The binder covered a loop-rich surface of an IL-1Ra-like immunoglobulin domain-containing protein from Metabacillus, where aromatic side chains lay among polar and charged ones. The target sequence may represent one domain of that protein.

Target: MLTLNIKDGKWLNAPDEFEISNHSLSFTSMPFTDFWQRTNYGYRTDNGHAYLFSTGEKEFSFTVKVQFSGKELYDQSGIMVFMDSENWLKASVEKGKSGEWLLGSVVTNHGYSDWAISQEEKDEDTVMWYRLTRKQNDFLTEVSRDGKSFRQIRMSHLFRASNEIQFGLYACSPKDSSFQTVFSCMKLEPSVWSEESHI

Starting design, an 88-residue minibinder: GELEEALRQLAADLNSRLRDRGLEVVELREVRNPFDDNPDNVTIAVYAREGDEVLDVAVAVVNRARRKAYVSFLGDPYADNRYRLRLR

A model of the two together, with the target as the first chain:
């Protein structure tokens, strides 16, 4: 049985204010934080907040409930797979220009970010569930509104993924903003990836 | 002008912090930040020399109205790599 101890994670760019318990993690994002590599002129940053677990498991599913209360454009909270500053995957809901939720993901291989917006959500409910499934260097990212019915939003390959990778939680405020985010109901389990799901 | 003076202060501060690491700031380049449309902000990519190589080592957001720079070093994901600089 795969198990997750929330207190075993490590911070990238630790925020000034956070709380970690046996059942949840919450923190307040800091201004001008983001993960992005090069896809637009000269812009690189790796100062987003992430709380990551290390694993050597090549096949697993990780599920988490995210309560997001973003305020300003591009405030974002969700999940991350991380090898280094130029090789990672993030998926989140983020605040859009008109106050909508933008559900999307960024895959960065070899220092170039590839951004997809998968769905615009009009519901102002601040809860989204994520399920990340690893199969070697391939990753399936799924979302759910209720933690029971999951749908795919991204299938991706991370060339630099090795036996040991890091995965977990992230949030950023790319503009002059701060918001609180809460992560709970974290579960690590054997992979739910089946051939029937993706033919 | 005012931006050029802010950049001089930023370069001096960065050189002070980077001296022990064998790095010297050689360029502060204004870059487009697609995620920040505040007209008071200018995003700066910082380049430093290490021996014969020039590396991008930091990014800074310079807010002219507040007289502050928000500086983040690149490339060390486990360190607290951020600080704020008060501009004169």
């Amino acid at each position: 049985m795969l198990t997750l101890n929330i207190k075993d994670g490590k911070w990238l760019n630790a925020p000034d204010e956070f709380e970690i318990s046996n059942h949840s993690l919450s923190f307040t994002s800091m201004p001008f934080t983001d993960f992005w590599q090069r896809t637009n002129y000269g812009y690189r940053t790796d100062n987003g907040h992430a709380y990551l677990f290390s694993t050597g498991e090549k096949e697993f599913s990780f599920t988490v409930k995210v309560q997001f209360s973003g305020k300003e454009l591009y405030d974002q909270s969700g999940i991350m797979v991380f090898m280094d500053s130029e090789n990672w995957l993030k998926a989140s809901v983020e605040k859009g220009k008109s106050g909508e939720w933008l559900l999307g993901s960024v895959v960065t291989n070899h220092g170039y970010s590839d951004w997809a917006i998968s769905q615009e959500e009009k519901d102002e409910d601040t809860v989204m569930w994520y399920r990340l499934t690893r199969k070697q260097n391939d990753f399936l990212t799924e979302v759910s509104r209720d933690g029971k019915s999951f749908r795919q939003i991204r299938m991706s390959h991370l060339f630099r993924a090795s036996n040991e990778i890091q995965f977990g939680l992230y949030a950023c405020s790319p503009k002059d903003s701060s918001f609180q985010t809460v992560f709970s109901c974290m579960k690590l389990e054997p992979s739910v990836w089946s051939e029937e799901s993706h033919i | 002008g005012e931006l050029e003076e802010a950049l001089r202060q930023l370069a001096a501060d960065l050189n002070s912090r980077l001296r022990d690491r064998g790095l010297e700031v050689v360029e502060l380049r204004e870059v487009r930040n697609p995620f920040d449309d505040n007209p008071d902000n200018v995003t700066i990519a910082v380049y430093a020399r290490e021996g014969d190589e020039v590396l991008d080592v930091a990014v800074a957001v310079v807010n002219r109205a507040r007289r502050k720079a928000y500086v983040s070093f690149l490339g060390d994901p486990y360190a607290d790599n951020r600080y704020r600089l008060r501009l004169r």

All structures and outcomes were computed, and none was measured by experiment. Mutations always refer to the binder.

## Trial 1

The predicted grip of the V31I/R32P variant on the target neither tightened nor loosened, and the starting design was kept. R32 had only grazed target N40, Y41 and Y43, and both new loop residues merely brushed Y43, so little contact changed.

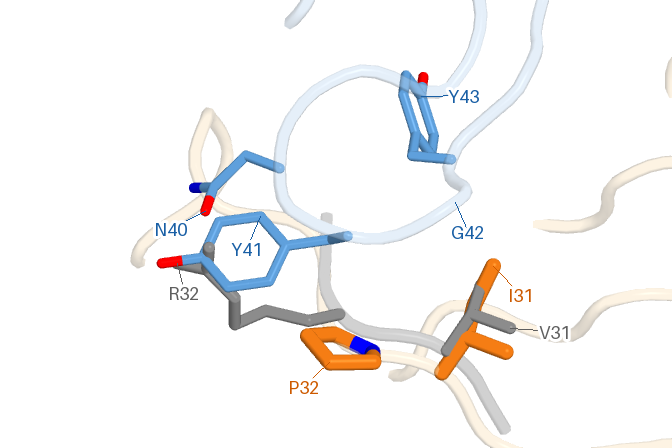
R32P and V31I near target N40, Y41 and Y43, with old side chains gray, new ones orange and target residues blue. In every panel, a dashed line is a polar contact in that particular model; the description keeps to bonds found in a majority of the models.

## Trial 2

With L74F and R82H, the binder was predicted to bind less tightly, and both were dropped. Loop residue L74 had packed against target R44 and T45, while R82, on strand 5, had touched target N13 and hydrogen-bonded to the A14 backbone. The variant could not be placed reliably, leaving the cause open.

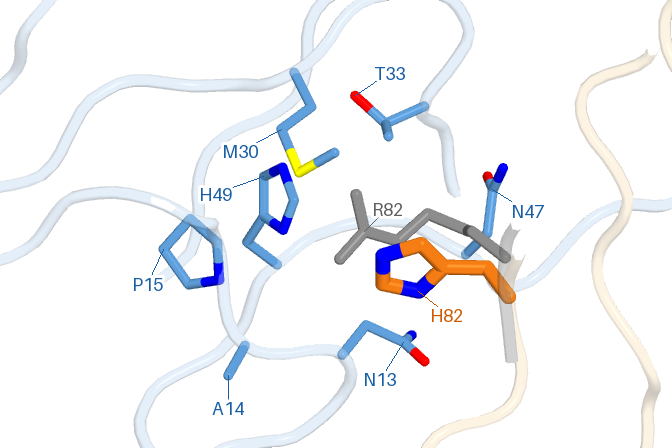
R82H beside target N13, A14 and M30.

## Trial 3

After R66Q, P77K and R82G, the modelled binder bound less readily, and none was kept. The mutations removed side chains that had formed a salt bridge with target D176, packed on L12 and F82, and hydrogen-bonded to A14, respectively. Any loss could have mattered, and no trustworthy pose emerged.

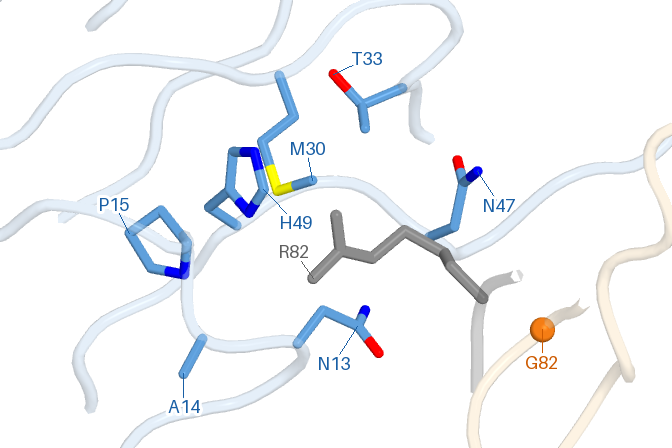
R82G beside target N13, A14 and M30.

## Trial 4

V61I and D80G in the binder strengthened predicted binding, giving a new best design. On strand 3, I61 packed against target F32 as valine had, perhaps benefiting from its extra carbon. G80 grazed target N13, where aspartate had made no steady contact, and binder N33 gained a hydrogen bond to target Y43. Neither mutation was tested alone.

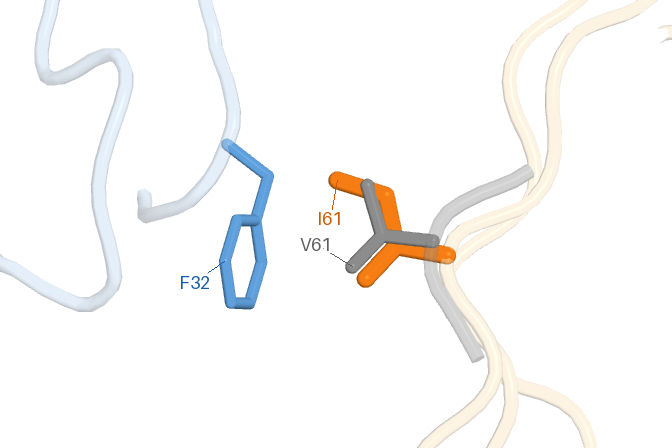
V61I against target F32.

## Trial 5

When the binder underwent D56E and D76A, its complex was predicted to form more readily, and both were carried forward. E56, on strand 3, kept the salt bridge to target R44, possibly with a more comfortable reach. Loop position 76 traded a glancing contact with target S85 for one with D46. These contacts did not clearly explain the gain.

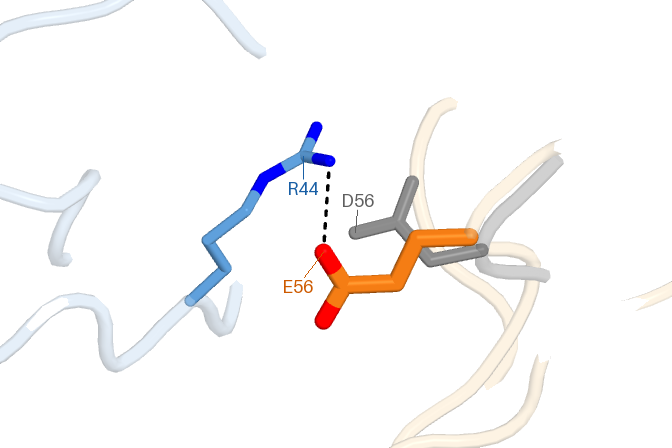
D56E facing target R44.

## Trial 6

The K68L/A79L/R82Y/R84V variant was set against the best design so far, and its predicted binding was superior, so all four stayed. Where alanine had made no steady contact, loop residue L79 packed on target L12, D46 and F82. Y82 exchanged arginine's hydrogen bond to target A14 for one to the P31 backbone, and packed on M30 and T33. Positions 68 and 84 stayed off the target, so added packing at 79 and 82 was a plausible explanation.

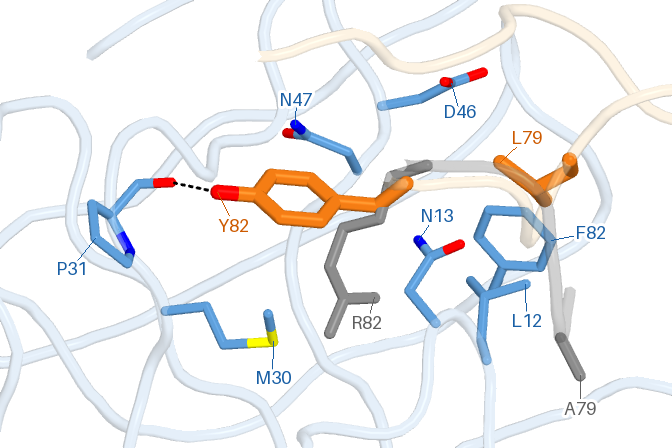
R82Y and A79L among target L12, M30, P31, D46 and F82.

## Trial 7

The computed grip of the F35Y/S72Y/L79S/Y82V variant loosened greatly, and it was discarded. Loop residue F35 had nestled among target W36, Y41, Y43, Y74 and W115, and S72, on strand 4, had hydrogen-bonded to N47. Added bulk there, or lost packing at 79 and 82, could have been responsible, but there was no dependable pose to inspect.

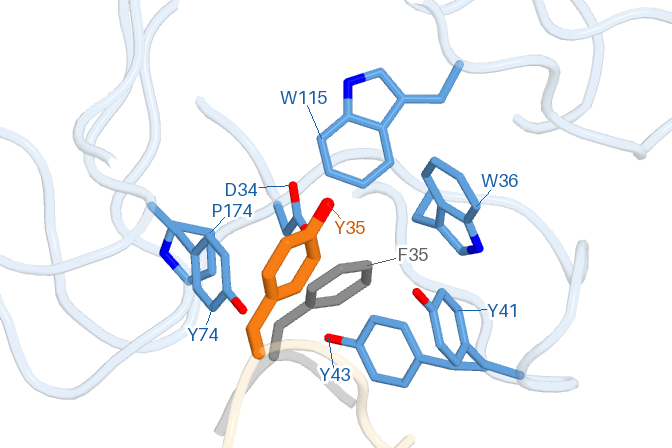
F35Y among target W36, Y41, Y43, Y74 and W115.

## Trial 8

With L23A and Y82R, the binder was predicted to bind about as tightly, and the best design so far stood. Position 23 made no steady contact. R82 traded the hydrogen bond to target P31 for one to A14 and still packed on M30, suggesting that either long side chain could serve.

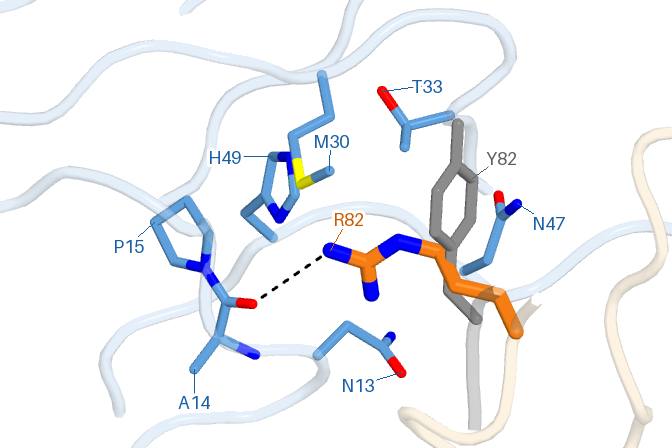
Y82R near target A14 and M30.

## Trial 9

Carrying E5R and R66K, the modelled binder bound much as before, and the pair was not adopted. Position 5, in helix 1, stayed off the target. Loop residue K66 preserved the salt bridge to target D176, so either positive side chain seemed adequate.

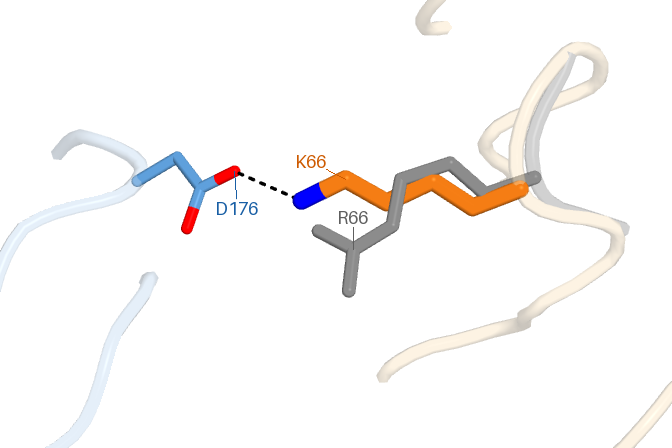
R66K facing target D176.

## Trial 10

E5R, N63S and G80Q in the binder strengthened predicted binding, and all were retained. Only position 80 touched the target: glutamine packed on N13 and hydrogen-bonded to the A14 backbone, beyond what glycine had offered. Binder D36 gained a salt bridge to target K175, V59 packed on T45, and S72 shifted its hydrogen bonding to the target backbone. Binder R32 and T43 lost packing on target Y41 and Y43, respectively. Q80 was a likely contributor, though not isolated.

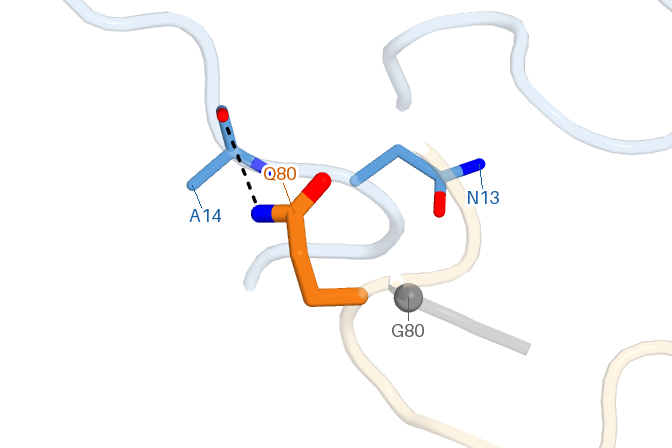
G80Q beside target N13 and A14.

## Trial 11

When the binder underwent R32L, Y78R and Y82V, its complex was predicted to form less readily, and they were set aside. Loop positions 32 and 78 only skimmed the target before and after. V82 lost tyrosine's packing on target M30 and T33 and its hydrogen bond to P31, probably through lack of reach. Binder S72 also lost its hydrogen bonds to the target backbone.

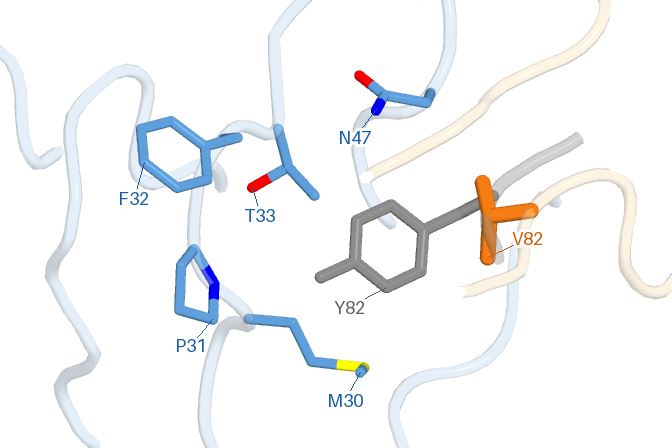
Y82V near target M30, P31, T33 and N47.

## Trial 12

The S72T/L74M/L79M/Q80R variant was compared with the best design so far, and its predicted binding was inferior, so it was dropped. T72 hydrogen-bonded to target N47 but lost serine's bonds to the D46 and N47 backbone. M74 kept target R44 but lost T45, and M79 lost the main-chain hydrogen bond to N13. R80 left target A14 for a salt bridge with D16 and packing on M30, which apparently did not compensate.

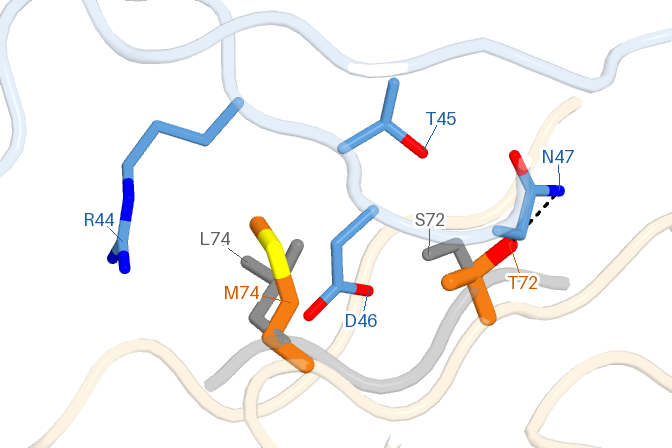
S72T and L74M along target R44, T45, D46 and N47.

## Trial 13

The predicted grip of the F35E/V59L/L74D/Q80H variant loosened sharply, and it was rejected. The binder shifted, and E35 left the target's aromatic cluster, making only a backbone hydrogen bond to K175. L59 lost target T45, D74 scarcely reached R44, and H80 lost N13 and A14. Binder D36 also approached the like-charged target D176. Replacing hydrophobic side chains with carboxylates probably contributed.

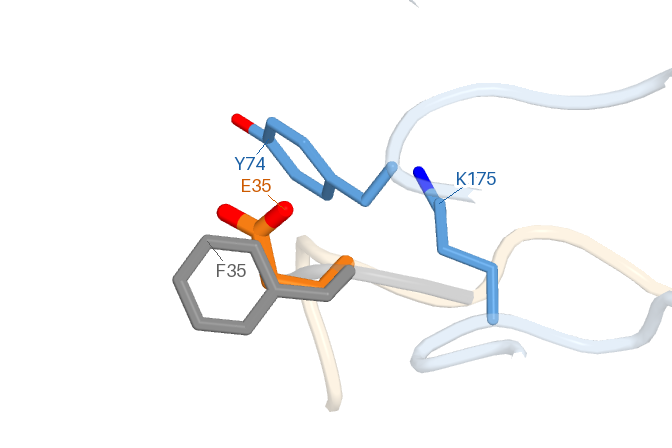
F35E with target Y74 and K175, the old binder laid onto the new pose.

## Trial 14

With L79A and Q80G, the binder was predicted to bind less tightly, and neither was kept. Both positions lost their hold on target N13, the bond to A14 vanished, and binder S72 and N81 lost hydrogen bonds too. Since L79 had bonded through its main chain, the larger side chains may have helped position this loop.

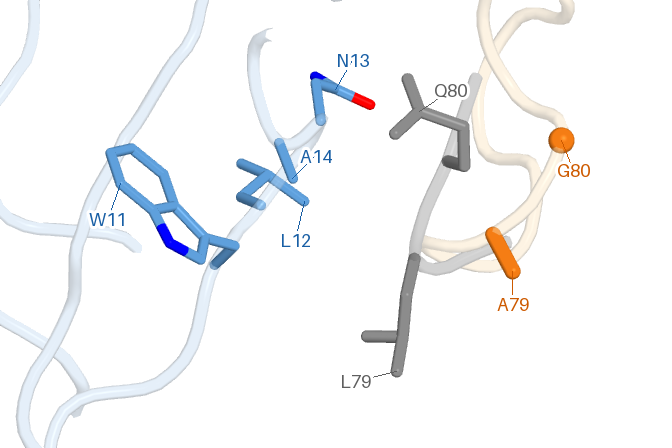
L79A and Q80G beside target L12, N13 and A14.

## Trial 15

After Y70I, S72L and Q80D, the modelled binder bound far less readily, and they were discarded. The mutations removed the strand 4 ring that had packed on target F32, the hydroxyl by D46 and N47, and the amide by A14. No reliable pose showed which mattered most.

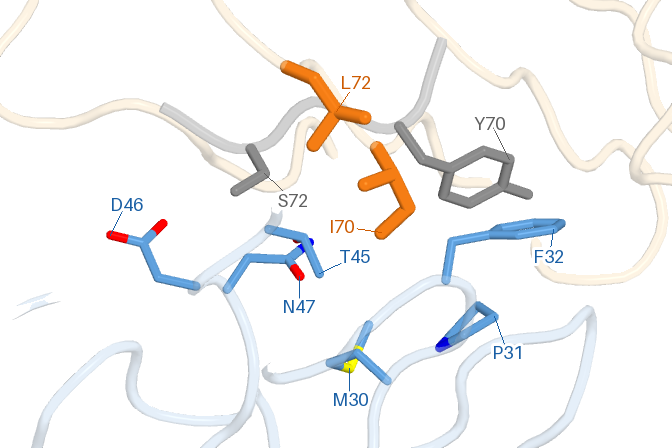
S72L and Y70I near target F32, D46 and N47.

## The resulting design

The best design came from trial 10 and also carried the mutations of trials 4, 5 and 6. It was predicted to bind far better than the start, with a confidently modelled interface.

Final design: GELERALRQLAADLNSRLRDRGLEVVELREVRNPFDDNPDNVTIAVYAREGDEVLEVAVAIVSRARRLAYVSFLGAPYLQNYYVLRLR

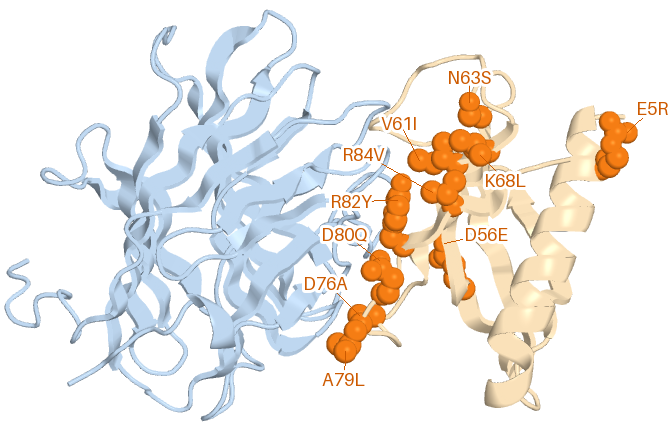
The final complex, with the target pale blue, the binder pale orange and side chains differing from the start as orange spheres.

## What the target wanted

The predictions favored binder F35 among target W36, Y41, Y43 and Y74, supported by binder N33 and P34. They also favored I61 and Y70 against target F32, and V59 and L74 along the target's R44–T45 stretch. Complementary charges accompanied this packing: binder E56 met target R44, D36 and D37 met K175, and arginine or lysine at 66 met D176.

Hydrogen bonds to the target backbone were favored too, from a small S72 at target D46 and N47, and from the binder's L79–Q80–N81 loop at N13 and A14. Binder position 82 did best with a long side chain, tyrosine or arginine.

The predictions argued against carboxylates at binder positions 35, 74 and 80, larger residues at 72, short ones at 82, and trimming 79 and 80 together. Each warning came from combined mutations, so individual effects remained uncertain.